# Designing a minibinder against a streptococcal YopX family protein

The target was a YopX family protein from Streptococcus: MTIPKFRAWFKQGSKMVNVATIDFLEKEVKSHANVMYSFDEIELMQSTGLVDENGKEVFEGDIVKLFDKDLYVVEWSSQEASYKLIPVDKQWSDCYFSNYENITKIIEVIGNVWENQELVEED

The starting design was this minibinder: HNEEEEEEEEEEELQQEIAYSYFRIHQKIQKILNEGGPSPETAERLRSIQAQLSALVQIYLNQKAQQ

Modelled complex:
């Protein structure tokens, strides 16, 4: 049984928090530290349910290194009903998780787009 | 004493580099196909090459998952 997991970026405090509860009626999340955040204060991100080569859980918005070489951003594609890897270097194409079994065995989470914008910035 | 471990690590690194080169070629072909330049016959041949490359990458990934 797979239970979806979430994290939230608290924009005003520039802080990533792990989500314990989501209240859709009140439009709030609660962290494991029992702190409440309204939906307007956060960016909500879902776990892919997969782990990288080191056992670290992979979330939407993570920056990963593929083949120990190139950087990609993890994003959900509703069009393909799959998570995909969006290359930072645009000479490469998108790579979908559904294209390869076990692709997470060759990715390593090194940051995320909220905490590590410098890794994905272009001039 | 740890020579066997070093040889295994070097072989794994080589296998990863080979799989990466297959992956790179696959991705470059995909870029060409996305741009729409090839004739239908050439595009079909390129997709056949892609299928072989992705199969080789998948073999590597399956082997890595067994470790």
């Amino acid at each position: 049984m797979t239970i979806p997991k979430f994290r939230a970026w608290f924009k005003q405090g520039s802080k990533m928090v792990n989500v314990a509860t989501i209240d859709f009626l009140e439009k709030e999340v609660k962290s494991h530290a029992n702190v409440m955040y309204s939906f307007d204060e956060i960016e909500l991100m879902q776990s892919t349910g997969l782990v990288d080569e080191n056992g670290k859980e992979v979330f939407e918005g993570d920056i990963v290194k593929l083949f120990d070489k190139d950087l990609y951003v993890v994003e959900w594609s509703s069009q393909e009903a799959s998570y995909k890897l969006i290359p930072v270097d645009k000479q490469w194409s998108d790579c979908y998780f559904s294209n390869y079994e076990n692709i997470t065995k060759i990715i390593e989470v090194i940051g995320n787009v909220w905490e590590n914008q410098e890794l994905v910035e272009e001039d | 004493h740890n020579e066997e471990e070093e040889e295994e690590e070097e072989e794994e690194e080589l296998q990863q580099e080979i799989a990466y080169s297959y992956f790179r070629i696959h991705q470059k072909i995909q870029k060409i196909l996305n741009e729409g330049g090839p004739s239908p016959e050439t595009a079909e041949r390129l997709r056949s090459i892609q299928a072989q490359l992705s199969a080789l990458v998948q073999i590597y990934l399956n082997q890595k998952a067994q470790q």

All structures and changes in binding described here were predicted by computation, and none was confirmed by measurement.

## The first helix against the target's Trp92 and Phe67 loops

Round 1 changed the binder's lysine 28 to arginine and serine 48 to alanine. For this pair, the model expected binding to hold, and the starting design was kept. Arg28, in the first helix, lay against the target's Trp92 just as lysine had, presumably because both offer a long, positively charged chain to an aromatic ring. Position 48, in the second helix, made no lasting contact as either residue.

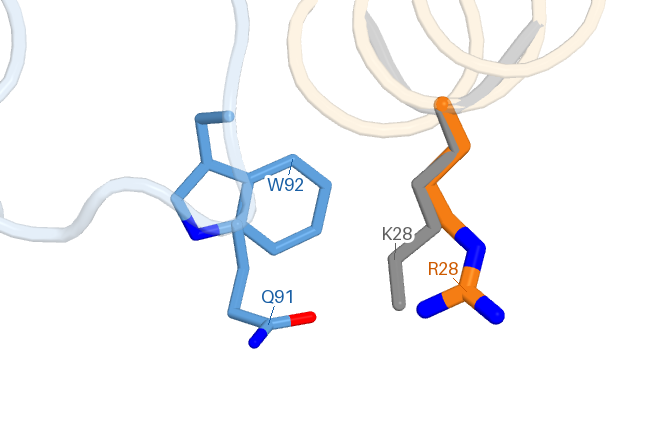
Lysine 28 to arginine near the target's Gln91 and Trp92, with the old side chain gray, the new one orange and target residues blue. The close-ups each come from a single predicted structure, whose polar contacts are dashed; the description keeps to bonds found in a majority of the models.

Round 2 changed glutamate 17 to threonine, tyrosine 20 to tryptophan, lysine 31 to serine and asparagine 34 to threonine, all in the first helix. When these were introduced, predicted binding was greatly weakened, and they were discarded. Thr17, short and uncharged, gave up the salt bridge to the target's Lys69. Trp20 still packed against the target's Phe67 and Lys69 and hydrogen-bonded to Asp70, but lost tyrosine's packing on that aspartate. Ser31 traded a hydrogen bond to the target's Lys90 backbone for bonds to Ser93, which Thr34 no longer brushed. The second helix also lost contacts with the target's Tyr100 and Asn102, so the damage could not be assigned to one mutation.

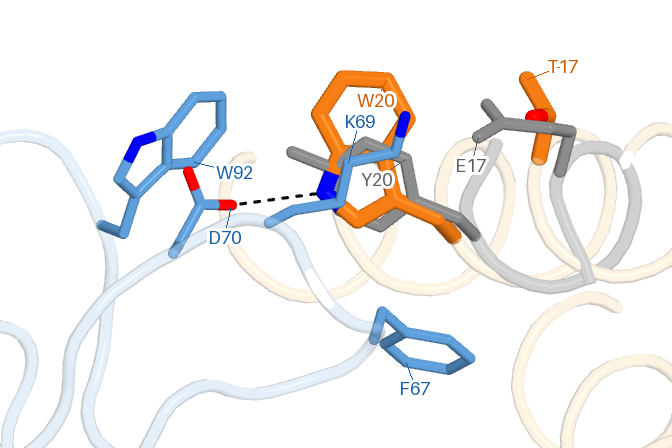
Tyrosine 20 to tryptophan and glutamate 17 to threonine, with the target's Phe67, Lys69, Asp70 and Trp92.

Round 3 changed tyrosine 20 to glutamate and serine 54 to isoleucine. The binder bearing them was predicted to stick far worse than the starting design and was dropped. It could not be placed reliably on the target, so only the old contacts offered clues. Glutamate removed the ring that covered the target's Phe67 and may have put a negative charge beside Asp70. Branched isoleucine may have crowded the target's Tyr100, against which the small serine had rested.

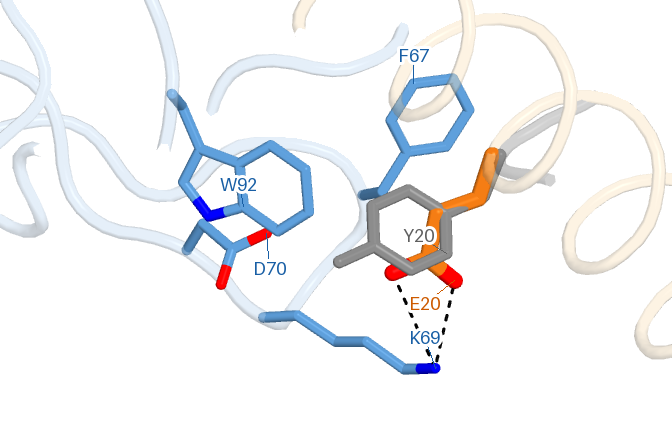
Tyrosine 20 to glutamate, with the target's Phe67, Lys69, Asp70 and Trp92.

## The target's Ser93 loop and Tyr100 patch

Round 4 changed histidine 26 to arginine, lysine 28 to arginine, asparagine 34 to glutamate and leucine 61 to isoleucine. With these in place, the starting design was predicted to be outperformed, and all four were carried forward. Glu34 formed a hydrogen bond with the target's Ser93, which asparagine had only grazed; a carboxylate is a good acceptor for a serine. Ile61, in the second helix, kept leucine's packing against the target's Tyr100, Asn102, Ile103 and Ile106. Arg28 stayed on the target's Trp92, and Arg26 only skimmed Asn99 and Tyr100.

Unchanged binder residues shifted too. Gln27 and Lys31 gained hydrogen bonds to the target's Asp94 and Ser93, respectively, and Tyr60 reached Ile106, while Ser54 loosened from Tyr100 and Asn62 and Ala65 from Asn102. A firmer hold on the Ser93 loop was a plausible explanation, but no single mutation could take the credit.

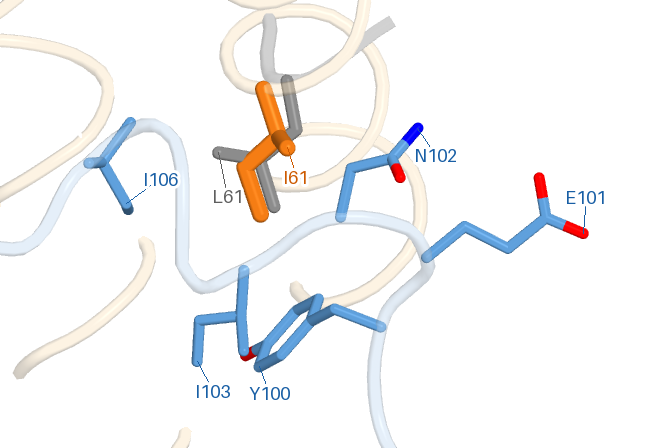
Leucine 61 to isoleucine, with the target's Tyr100, Glu101, Asn102, Ile103 and Ile106.

Round 5 changed glutamine 16 to aspartate, phenylalanine 23 to leucine, arginine 24 to glutamate and glutamine 27 to tyrosine. Computed binding placed this variant far below the best design so far, and it was set aside with no dependable bound structure. Phe23 had touched the target's Leu66, Phe67, Cys95 and Tyr100, a hydrophobic cluster that the smaller leucine may have filled poorly. The other mutations endangered Gln16's contacts with the target's Phe67, Arg24's packing on Trp92, and Gln27's hydrogen bonds to the backbone of Ser93 and Asp94.

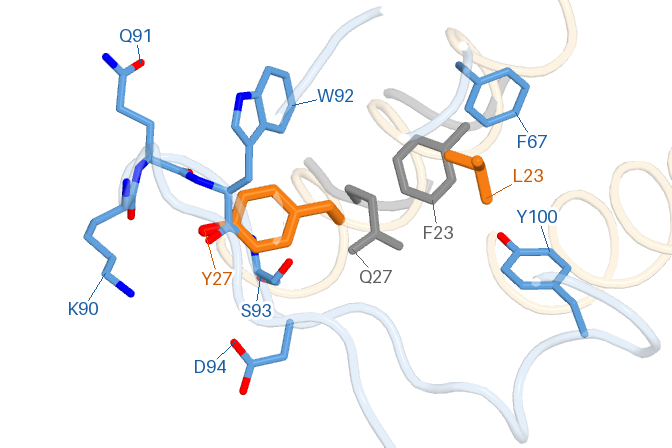
Phenylalanine 23 to leucine and glutamine 27 to tyrosine, laid onto the earlier design's pose, with target residues including Phe67, Trp92, Ser93 and Tyr100.

Round 6 changed tyrosine 20 to tryptophan and lysine 31 to glutamine. For these, the model expected binding to fall, and neither was kept. As in round 2, Trp20 retained the hydrogen bond to the target's Asp70 but not the packing, suggesting that the larger ring fitted less well. Gln31 bonded to the target's Gln91 backbone in place of lysine's contacts with Trp92 and Ser93, and the binder's Gln30 also slipped off Ser93. Either mutation could have been responsible.

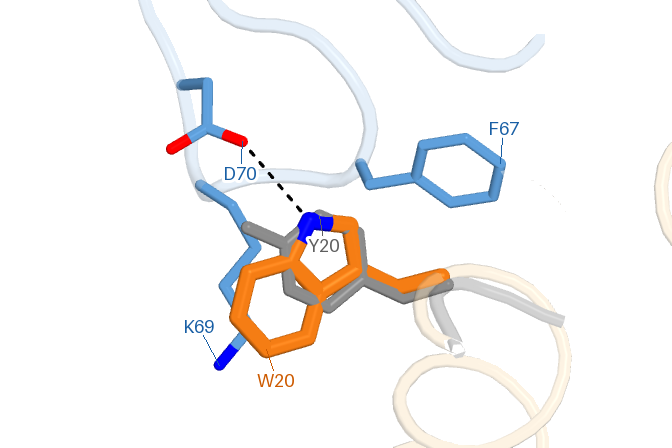
Tyrosine 20 to tryptophan, with the target's Phe67, Lys69 and Asp70.

Round 7 changed arginine 24 to methionine and isoleucine 61 to asparagine. When they entered the best design so far, predicted binding dropped steeply, and both were rejected. No clear binding arrangement emerged. Asparagine is small and polar, probably a poor partner for the target's Tyr100, Ile103 and Ile106. Methionine kept a long chain at position 24 but lacked the flat, charged group that can help arginine lie on a ring such as the target's Trp92.

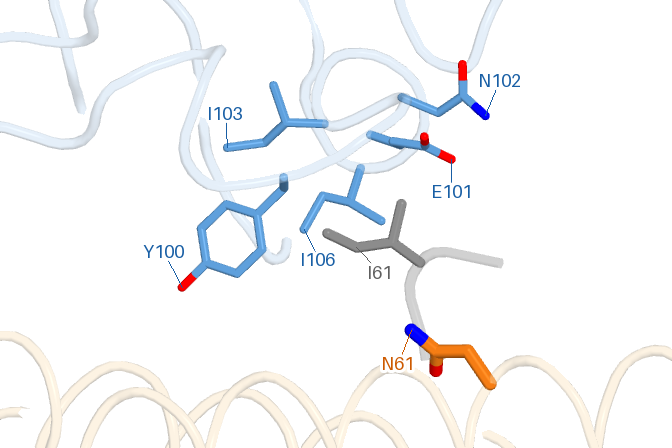
Isoleucine 61 to asparagine, laid onto the earlier design's pose, with the target's Tyr100, Glu101, Asn102, Ile103 and Ile106.

## Around the target's Phe67

Round 8 changed glutamine 16 to lysine and glutamate 35 to serine. The binder bearing them was predicted to stick better than the best design so far, and it took over that role. Lys16 gave up glutamine's hydrogen bond to the backbone of the target's Phe67, but still packed against that residue and added a salt bridge to Asp68. Lysine can do both because its hydrocarbon chain ends in a positive charge. Position 35 had no persistent contact before or after, so the salt bridge was the likelier cause, although it was not tested alone.

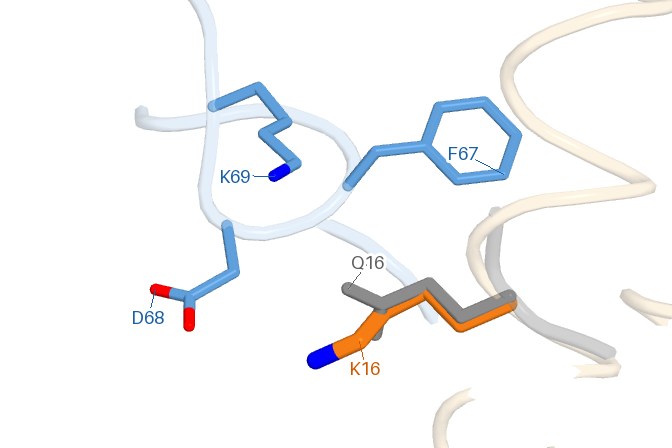
Glutamine 16 to lysine, with the target's Phe67, Asp68 and Lys69.

Round 9 changed tyrosine 20 to leucine, glutamine 27 to asparagine, serine 54 to methionine and valine 57 to phenylalanine. Against this variant, the best design so far was predicted to remain much the better binder, and it was retained. The variant's position on the target was uncertain. Leucine could not supply tyrosine's hydrogen bond to the target's Asp70, and asparagine may have been too short to reach the backbone of Ser93 and Asp94. Met54 and Phe57 both added bulk beside the target's Tyr100, where there may have been little room.

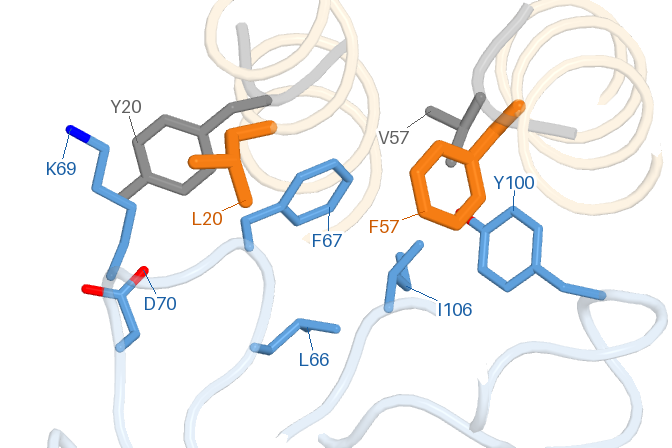
Tyrosine 20 to leucine and valine 57 to phenylalanine, laid onto the earlier design's pose, with target residues including Phe67, Asp70 and Tyr100.

Round 10 changed phenylalanine 23 to leucine, arginine 24 to histidine, valine 57 to lysine and tyrosine 60 to aspartate. The prediction put this set far below the best design so far, and it was abandoned without a trustworthy complex. Val57 had packed against the target's Tyr100, and Tyr60 against Phe67 and Ile106. Charges at these positions probably suited that largely nonpolar surface badly. Meanwhile, the binder lost Phe23's ring and Arg24's long reach to the target's Trp92.

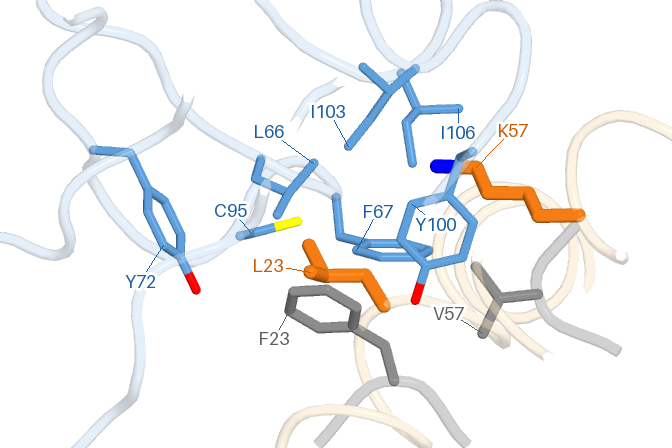
Phenylalanine 23 to leucine and valine 57 to lysine, laid onto the earlier design's pose, with target residues including Leu66, Phe67, Cys95 and Tyr100.

## Along both helices, from the target's Lys69 to Lys105

Round 11 changed glutamate 3 to leucine and glutamine 52 to valine. For this pair, the model expected binding to stay about level, and the best design so far stood. Neither position, one in each helix, engaged the target before or after, so the new hydrophobic side chains apparently had nothing on it to pack against.

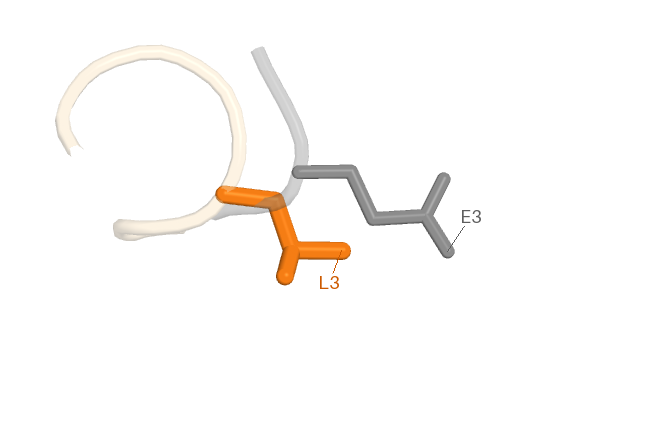
Glutamate 3 to leucine, with no target residue close enough to be drawn.

Round 12 changed glutamate 17 to arginine and alanine 65 to glycine. When these were introduced, predicted binding weakened, and they were not kept. Reversing the charge at position 17 removed the salt bridge to the target's Lys69 and left no contact in its place. Ala65 had only brushed the target's Asn102 and Lys105, and Gly65 brushed only the latter. Glycine may also have loosened the second helix, whose Ile61 lost contact with the target's Ile103. New packing of the binder's Gln27 on the target's Trp92 evidently did not compensate.

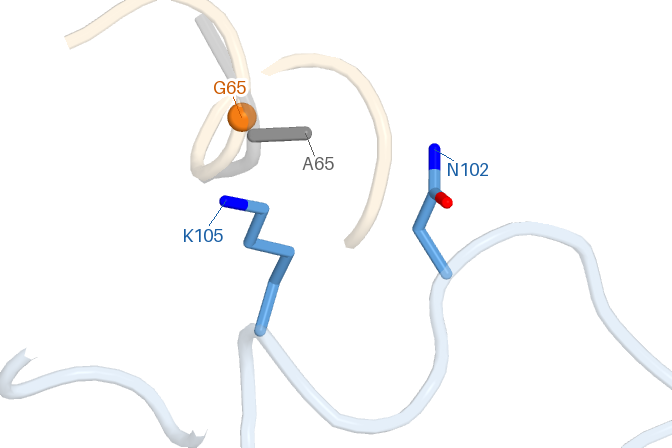
Alanine 65 to glycine, with the target's Asn102 and Lys105.

Round 13 changed glutamate 17 to phenylalanine, arginine 28 to lysine, glutamine 58 to glutamate and isoleucine 61 to tyrosine. The binder bearing them was expected to stick far worse than the best design so far and was discarded. Phe17 forfeited the salt bridge, while Lys28 kept contact with the target's Trp92. Glu58 preserved glutamine's packing and its hydrogen bond to the backbone of the target's Glu101, but brought two negative charges together. Tyr61, perhaps too large for the site, left the target's Tyr100 and Ile103 and picked up Lys105. Nearby contacts rearranged, with gains at the target's Asn99 and Trp92 and losses at Ser93 and Ile106.

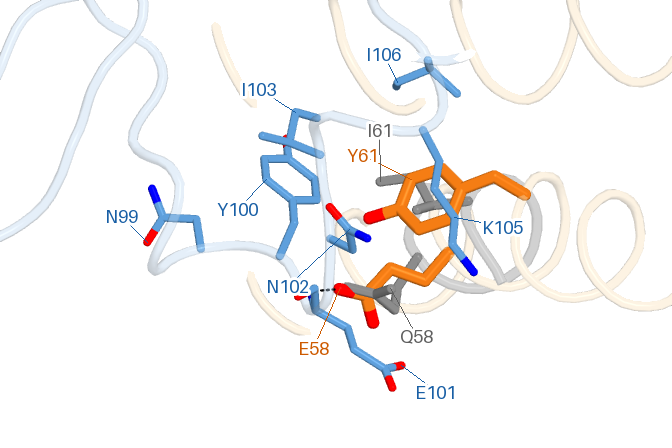
Isoleucine 61 to tyrosine and glutamine 58 to glutamate, with target residues including Tyr100, Glu101, Ile103, Lys105 and Ile106.

Round 14 changed alanine 19 to phenylalanine, tyrosine 20 to valine, arginine 28 to phenylalanine and glutamate 34 to valine. The best design so far was predicted to be by far the better binder and stayed in place. No convincing complex was found for the variant. Phe19 may have collided with the target's Phe67, where alanine had fitted, and Phe28 changed the partner of Trp92. The two valines lacked the polar groups that had bonded to the target's Asp70 and Ser93.

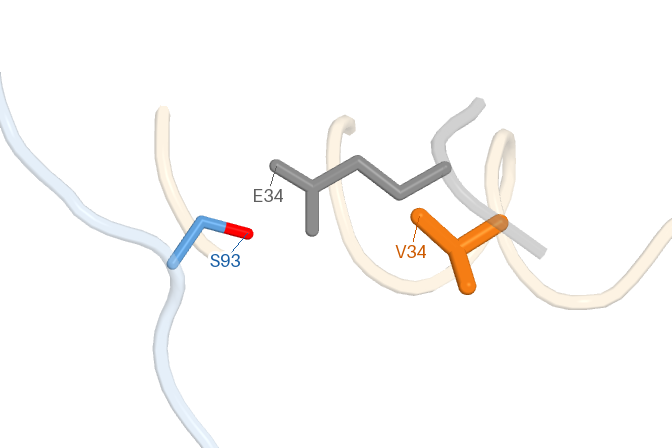
Glutamate 34 to valine, laid onto the earlier design's pose, with the target's Ser93.

Round 15 changed isoleucine 59 to glutamate and glutamine 66 to alanine. Computed binding placed the pair about level with the best design so far, which was kept. Both positions lay in the second helix without holding the target, which probably explained why even a new charge was tolerated.

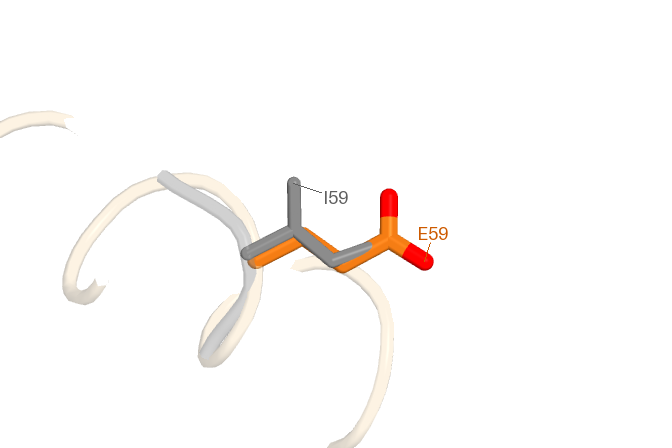
Isoleucine 59 to glutamate, with no target residue near enough to be drawn.

Round 16 changed glutamate 17 to leucine, alanine 19 to glutamate, arginine 28 to methionine and glutamate 34 to serine. For these, the model expected binding to fall sharply, and they were rejected. The bound arrangement was again unresolved. Leu17 could not form the salt bridge to the target's Lys69, and Glu19 probably placed a larger, charged group against Phe67. Met28 and Ser34 may have weakened the hold on the target's Trp92 and Ser93.

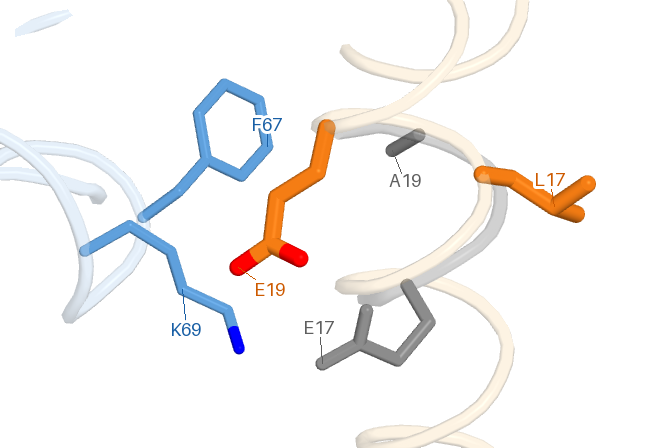
Alanine 19 to glutamate and glutamate 17 to leucine, laid onto the earlier design's pose, with the target's Phe67 and Lys69.

## What the predictions favored against this target

The best design overall came from round 8 and included the mutations of round 4. It was predicted to bind far better than the starting design, with a confidently modelled interface.

Its sequence was: HNEEEEEEEEEEELQKEIAYSYFRIRQRIQKILESGGPSPETAERLRSIQAQLSALVQIYINQKAQQ

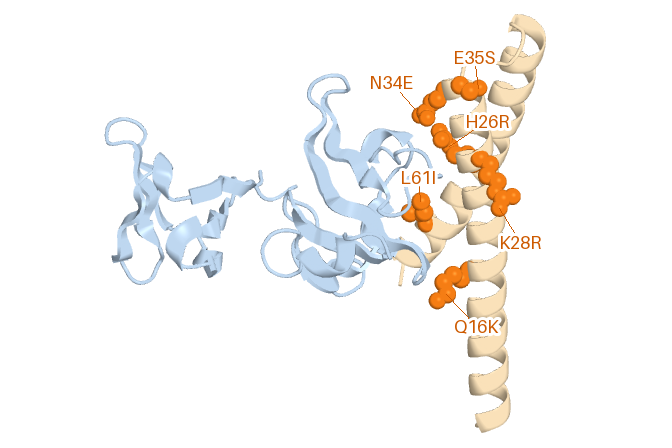
The whole final complex, with the target pale blue, the binder pale orange and the side chains that differ from the start as orange spheres.

Mutations always came in groups, so the preferences at single positions remained inferences. At the centre, the predictions favored aromatic rings at the binder's Tyr20, Phe23 and Tyr60, surrounding the target's Phe67 together with the small Ala19. Tyr20 also supplied a hydrogen bond to the target's Asp70. Compact aliphatic side chains suited the target's Tyr100 patch, with valine at binder position 57 and isoleucine or leucine at 61, alongside the neutral hydrogen-bonding Gln58.

At the edges, the predictions favored complementary charges: the binder's Lys16 for the target's Asp68, and its Glu17 for the target's Lys69. The target's Trp92 was served by long, positive side chains, arginine at binder position 24 and arginine or lysine at 28. The target's Ser93 loop took hydrogen bonds from the binder's Gln27, Lys31 and Glu34.

The changes to avoid, judging by the variants predicted to bind worse, were replacing Tyr20 or Glu17, shrinking Phe23, adding bulk or charge at 19 or 57, making 61 polar or aromatic, and placing a negative charge at 58 beside the target's Glu101. Mutations away from the target, at binder positions 3, 48, 52, 59 and 66, made little predicted difference.